# Fitting a minibinder to a Phytophthora sulfhydryl oxidase

The surface that the binder covered on this Phytophthora sulfhydryl oxidase was mostly helical. It included a cluster of aromatic and aliphatic side chains, a strip of mixed charges, and a helix end running into a loop.

Target sequence: MGFFTRSMPDKEEKECPVNRETLGNATWALLHTMGLAYPDKPSPEYQAKARTFMETLALLYPCGYCAEDFQKEVAKNPPRVNSRTTFSLWLCEQHNLVSIKLDKPTFECTMANLEERWWTGKPGCQSEK

The starting binder, 68 residues long: QRLSDEEKIAQGKKHPDLYAMVAERLLEDGNTEAAEYYKKYLETGDEKYLLRFFKLVRKHFKHSAFFN

Folding the sequences together gives this model.
């Protein structure tokens, strides 16, 4: 129950369910972090599970139109799960596809940029990974 | 967070592969008008077609893009 506990309000503030934007941002944070933690040389079984995870996420994502869109994208361009590098770059490319569909800025997909953004952080951030 | 028209044009020129993939998806989804504007942009270089393409892309995907 701890992570569902309401903050003690300055007054009657209430914790609200996440909206679609916040859910999407949190999902991307999870996925990018998973990519950077992914093994450099995953076993075939690990690769199969990562592929299944991405396919299942596309099925279960709690926005029906979003889920259908991602299912189409995954079918056309399956996750590149053979290494940490290919999987991280694949996730970055999928994120950029969403960004351009929504008129948002793209990210420069390099491992150095992804590591800084999602793993090590800029100077002044502390990474516990 | 949304880009200005000038920023969208610059991004379209930076990522031709991504926008080609989007145009392909538009055709698959039956939005031939939107895909045709991208084709006209490629044929003429006229940025007004690219801006029309972006408008139709946003309209097509505004409720369905993954992780909106």
């Amino acid at each position: 129950m701890g992570f569902f506990t309401r903050s003690m309000p300055d007054k009657e503030e209430k914790e609200c369910p996440v909206n679609r934007e916040t859910l999407g941002n949190a999902t991307w944070a999870l996925l990018h972090t998973m990519g950077l933690a992914y093994p450099d040389k995953p076993s075939p079984e690990y690769q199969a599970k990562a592929r299944t995870f991405m396919e299942t996420l596309a099925l279960l994502y709690p926005c029906g139109y979003c889920a259908e869109d991602f299912q189409k994208e995954v079918a056309k361009n399956p996750p590149r799960v053979n290494s940490r590098t290919t999987f991280s770059l694949w996730l970055c490319e999928q994120h950029n596809l969403v960004s351009i569909k929504l008129d948002k800025p793209t990210f420069e997909c390099t491992m150095a940029n992804l590591e800084e953004r999602w793993w090590t952080g800029k100077p002044g951030c502390q990474s516990e990974k | 967070q949304r880009l200005s028209d000038e920023e969208k044009i610059a991004q379209g020129k930076k990522h031709p592969d991504l926008y080609a993939m989007v145009a392909e998806r538009l055709l698959e989804d039956g939005n031939t008008e939107a895909a045709e504007y991208y084709k006209k942009y490629l044929e003429t270089g006229d940025e007004k077609y690219l801006l029309r393409f972006f408008k139709l892309v946003r309209k097509h995907f505004k409720h369905s893009a993954f992780f909106n």

Each round altered the running best, at first this starting design, and was compared with it. Every structure was a computer model, and the effects on binding were predicted from those models, never measured.

## Round 1: N68→Q

N68→Q, at the binder's last residue, left predicted affinity about level, and was not kept. Asparagine had rested against target R20 and L102. The longer glutamine stayed on L102, left R20 and formed a backbone hydrogen bond with target K104, apparently an even trade.

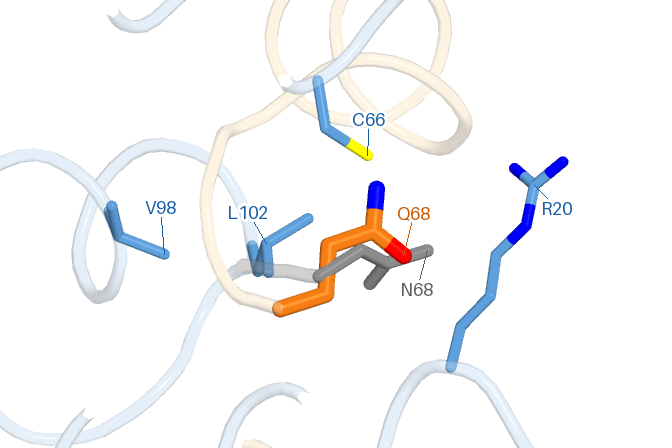
N68→Q near target R20, C66, V98 and L102, with the old side chain gray, the new one orange and target residues blue. Only one of the repeated predictions is pictured each time, with dashes for its possible hydrogen bonds; the discussion ignores those that don't recur across predictions.

## Round 2: F61→R

With F61→R in the binder's fourth helix, predicted affinity fell sharply. Phenylalanine had lain against target K101. Arginine kept that contact, reached target L102 and formed a salt bridge with D103, while binder R25 lost its bridge to target D69. A lysine's hydrocarbon stem probably suited a neutral ring better than another positive side chain.

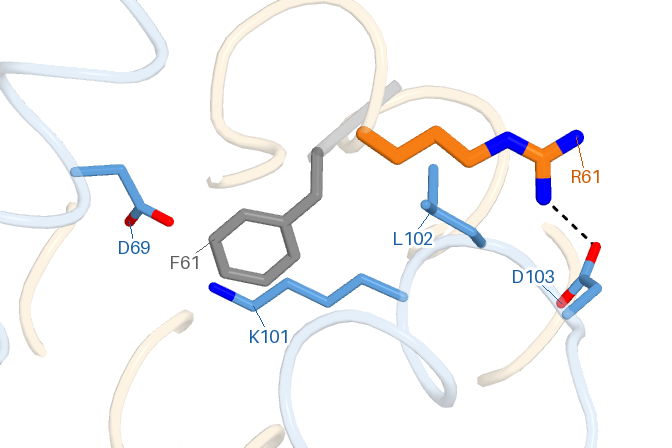
F61→R with target D69, K101, L102 and D103.

## Round 3: L18→Q and R25→L

Together, L18→Q and R25→L in the second helix lowered predicted affinity. Glutamine 18 hydrogen-bonded to the backbone of target E93 but gave up leucine's hydrophobic contact with target L97. Leucine 25 touched only target K76, losing arginine's salt bridges to D69 and E73. Either loss could have mattered.

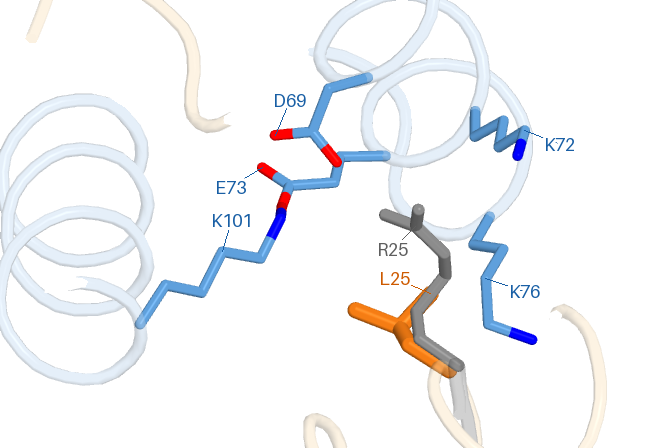
R25→L with target D69, K72, E73, K76 and K101.

## Round 4: R25→A and S64→F

Predicted affinity also fell with R25→A and S64→F. Alanine was too small to do more than graze target E73 and K76, and both salt bridges from position 25 vanished. In the binder's tail, serine had touched only target Y65, whereas phenylalanine also spread over C66, D69, V98, K101 and L102. That broader contact did not rescue the pair.

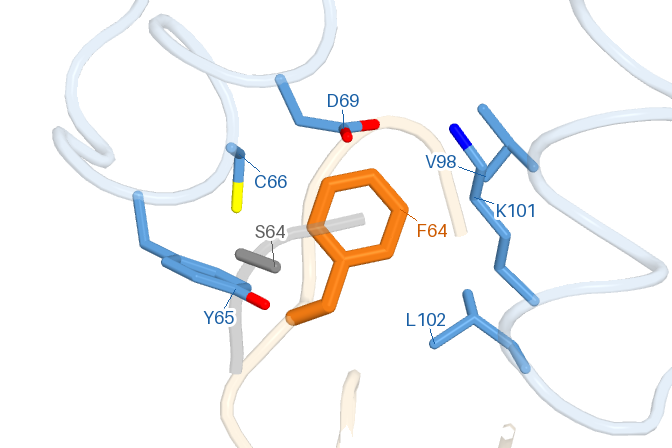
S64→F with target Y65, C66, D69, V98, K101 and L102.

## Round 5: R58→F and A65→K

A steep fall in predicted affinity followed R58→F, in the fourth helix, and A65→K, in the tail. Phenylalanine 58 retained arginine's contacts with target L102 and D103, but offered the aspartate no positive charge. Alanine 65 had nestled against target K101 and L102, while lysine merely brushed L102. Crowding or repulsion near K101 was plausible, though neither change was tested alone.

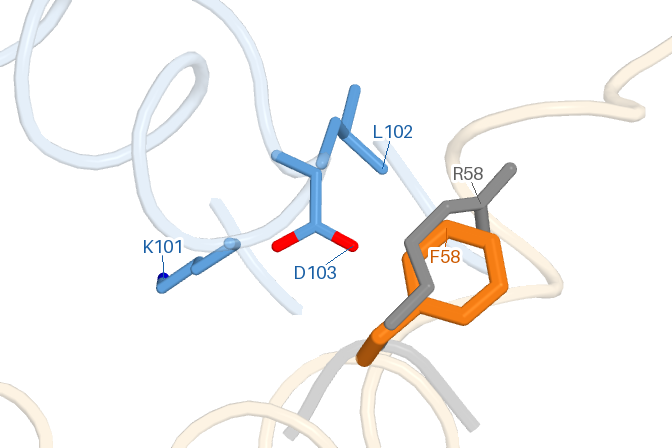
R58→F with target K101, L102 and D103.

## Round 6: L18→I

L18→I lowered predicted affinity. Both isomers touched target L97 and I100, but with isoleucine, binder M21 lost L97 and binder V22 lost I100. Branching closer to the backbone may have disturbed how the second helix sat on this hydrophobic patch.

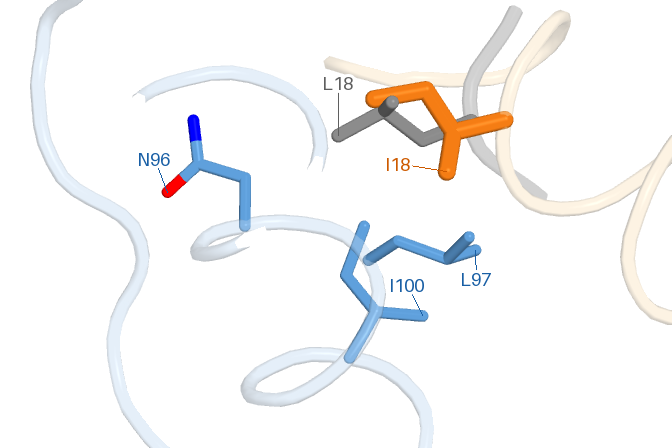
L18→I with target N96, L97 and I100.

## Round 7: F66→A

Predicted affinity rose with F66→A in the tail, and this design became the running best. The ring had contacted target Y61, C66 and F70. Alanine kept only F70 and the backbone hydrogen bond with target D69, but binder F67 now reached F70 too. The smaller residue may have let its neighbour settle among the target's aromatic side chains.

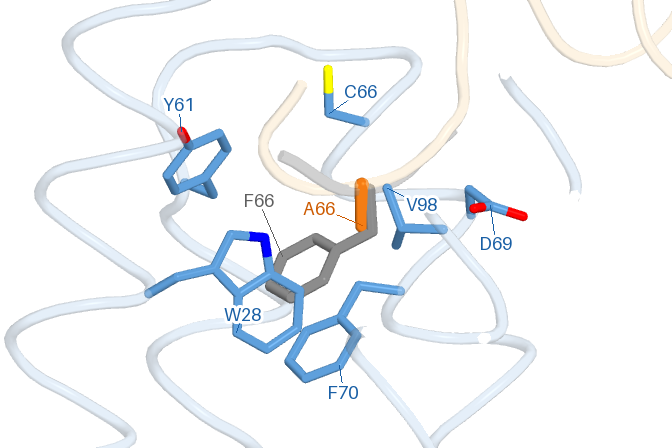
F66→A with target W28, Y61, C66, D69, F70 and V98.

## Round 8: F54→I and N68→Q

Combining F54→I, in the fourth helix, with N68→Q raised predicted affinity again, and both were carried forward. Position 54 skimmed target D103 before and after, and position 68 stayed on target L102, so the contacts offered no explanation. N68→Q had been neutral earlier, hinting at a role for isoleucine, but the tail had since changed and the credit could not be assigned.

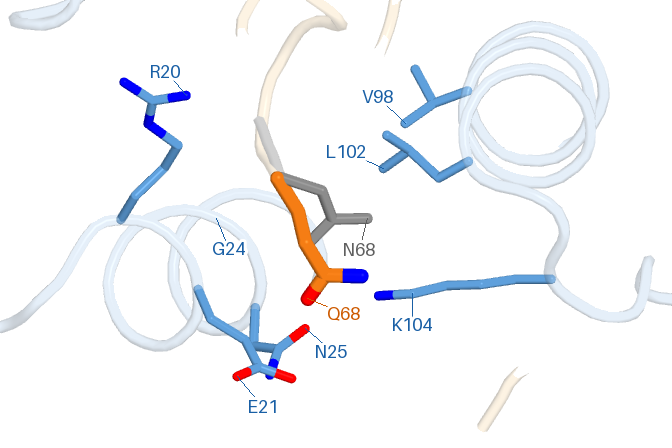
N68→Q with target R20, E21, G24, N25, V98, L102 and K104.

## Round 9: F67→H

When the tail received F67→H, predicted affinity fell. Phenylalanine had sat among target T27, W28, L31, L57, Y61 and F70, with a backbone hydrogen bond to W28. Histidine held no lasting contact with the target, and binder L3 and K8 lost contacts with target D103. The smaller, more polar ring seemed a poor match for this hydrophobic pocket.

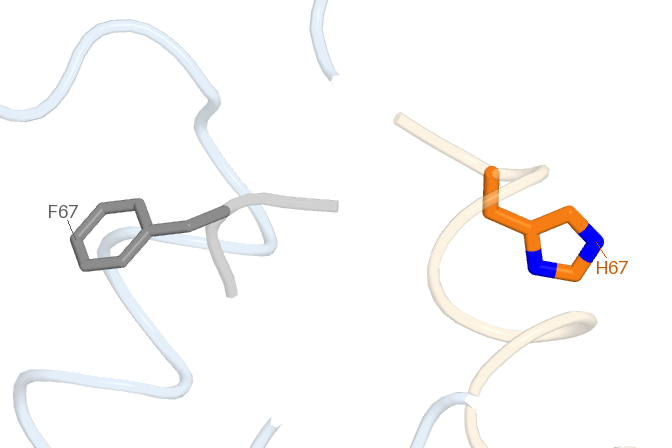
F67→H with the old binder laid onto the new pose, and no target residue near enough to draw.

## Round 10: Q68→A

Q68→A made little difference to predicted affinity, so glutamine stayed. Its contact with target L102 gave way to glancing touches on R20, E21, L102 and K104. With asparagine, glutamine and alanine all tolerated, the terminal side chain appeared to contribute little.

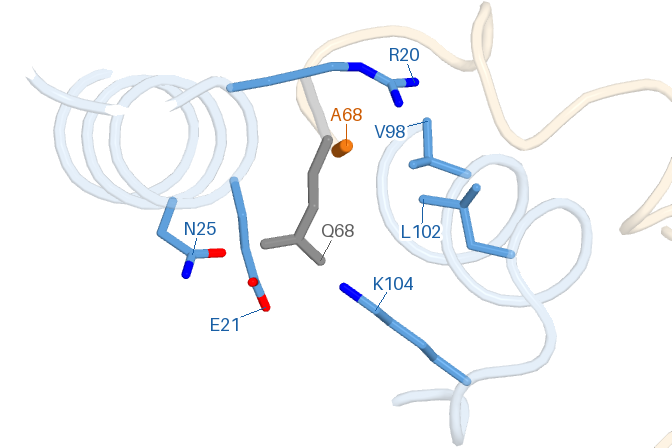
Q68→A with target R20, E21, N25, V98, L102 and K104.

## Round 11: R25→K

Predicted affinity dropped with R25→K. Arginine had bridged target D69 and E73 while lying against K72 and K76. Lysine kept only the D69 bridge. This change isolated position 25 and suggested that charge alone was insufficient: arginine's broad guanidinium group could span both acids, which none of its replacements did.

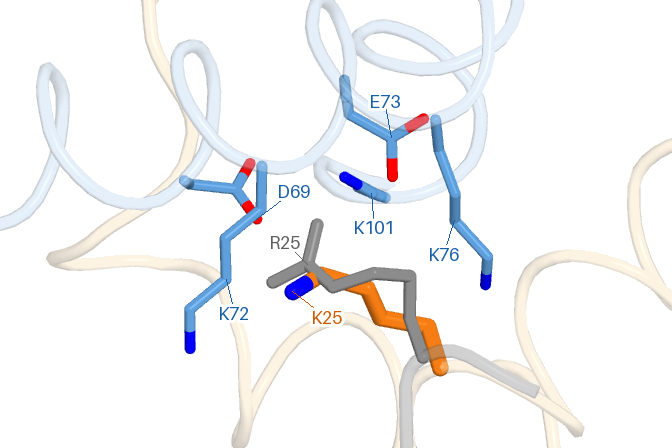
R25→K with target D69, K72, E73, K76 and K101.

## Round 12: D29→Y

D29→Y, also in the second helix, held predicted affinity roughly steady and was set aside. Aspartate's salt bridge with target K72 gave way to tyrosine lying against that lysine and hydrogen-bonding to target D69. Binder R25 lost its own bridge to D69, so the new contacts may simply have offset the losses.

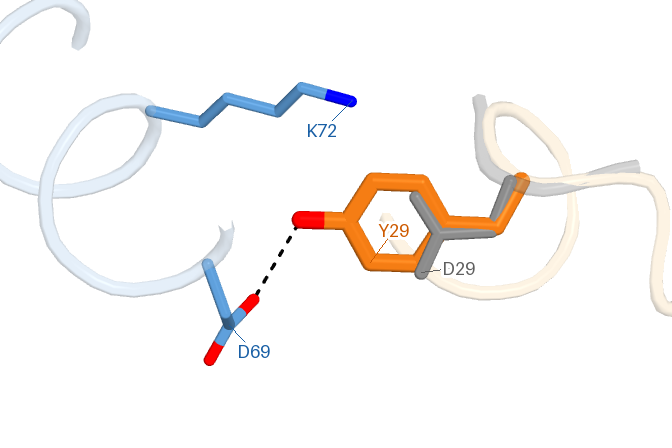
D29→Y with target D69 and K72.

## Round 13: H15→A

Predicted affinity hardly moved with H15→A, in the loop after the first helix, and histidine was retained. It had touched and hydrogen-bonded to target T106, whereas alanine made no persistent contact. That bond seemed dispensable, perhaps because binder Q11 also engaged T106.

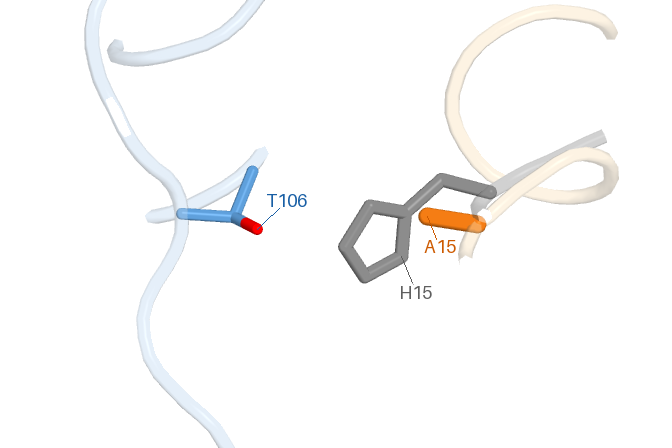
H15→A with target T106.

## Round 14: K8→R

K8→R in the first helix raised predicted affinity, giving a new running best. Both side chains lay against target D103 and formed a salt bridge with it. Binder L18 gained contact with target I100 and binder I54 with D103, while binder L3 lost its backbone hydrogen bond to D103. Similar shifts had brought no gain in round 13, so the benefit may have come from arginine pairing better with the carboxylate.

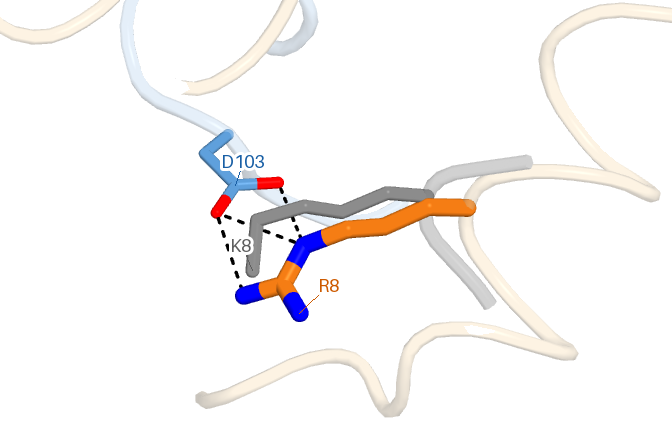
K8→R with target D103.

## Round 15: H63→R

H63→R in the tail left predicted affinity essentially unchanged and was not adopted. Both residues made a backbone hydrogen bond with target R20, an interaction that apparently depended little on the binder's side chain.

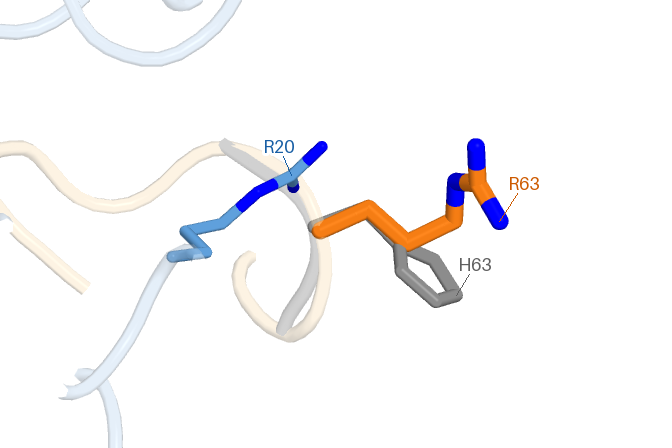
H63→R with target R20.

## Round 16: E24→K and R58→M

Under E24→K and R58→M, predicted affinity fell. Reversing the charge at position 24 broke its salt bridge with target K76 and left it without a stable partner. Methionine 58 still touched target L102 and D103, but lacked arginine's charge. Both designs that replaced R58 had fared worse, yet each carried a second change, leaving its importance uncertain.

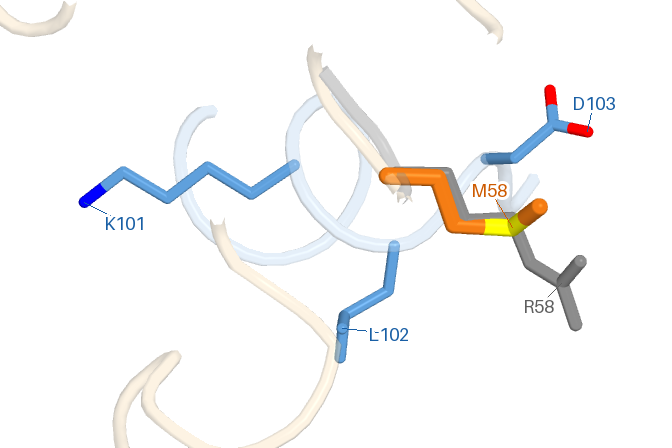
R58→M with target K101, L102 and D103.

## Round 17: V57→A and A66→F

V57→A and A66→F together gave about the same predicted affinity, and neither was kept. Alanine 57, in the fourth helix, lost most of valine's contact with target K101. The restored phenylalanine touched target D69, F70 and V98, rather than its original partners Y61 and C66. The changes may have offset each other, or the ring may have found a more comfortable position in this background.

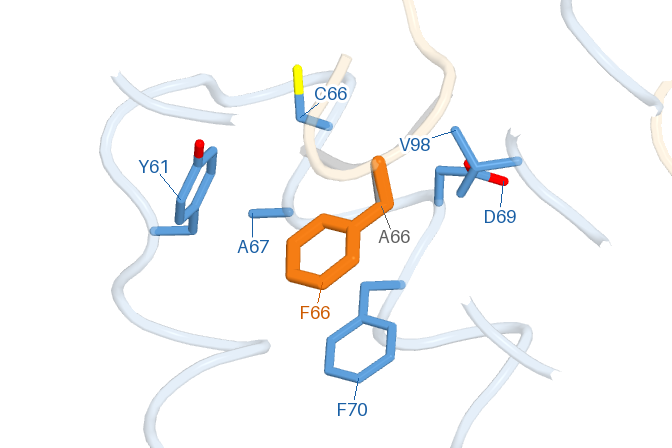
A66→F with target Y61, C66, A67, D69, F70 and V98.

## The overall best

The best design came from round 14 and carried K8→R, F54→I, F66→A and N68→Q. Its predicted affinity was far above that of the start, and its interface was modelled with confidence.

Final sequence: QRLSDEERIAQGKKHPDLYAMVAERLLEDGNTEAAEYYKKYLETGDEKYLLRFIKLVRKHFKHSAAFQ

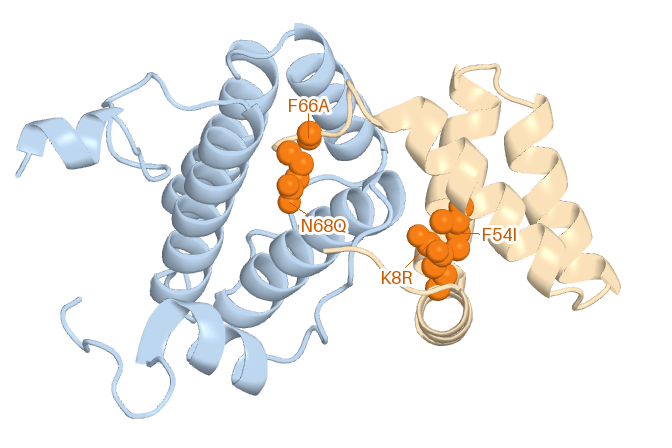
The whole final complex, with the target pale blue, the binder pale orange and side chains that differ from the start as orange spheres.

## What this target wanted

The predictions favored hydrophobic side chains of particular shapes: binder F67 in the pocket around target W28, Y61 and F70, binder F61 against target K101, and binder L18 on target L97 and I100. Alanine was preferred at binder position 66, although phenylalanine was tolerated alongside V57→A.

They also favored arginine over lysine where the target presented acids, with binder R25 spanning target D69 and E73, and binder R8 pairing with target D103. Evidence from paired changes more tentatively supported binder E24 opposite target K76, along with binder I54, R58 and a small residue at 65. Binder positions 15, 29, 63 and 68 accepted the alternatives tried.

The predictions argued against a polar ring at binder position 67, a positive charge at 61, isoleucine at 18 and a shorter side chain at 25. Extra contacts alone did not reliably raise predicted affinity; the models favored side chains whose shape and charge matched the patch of target they faced.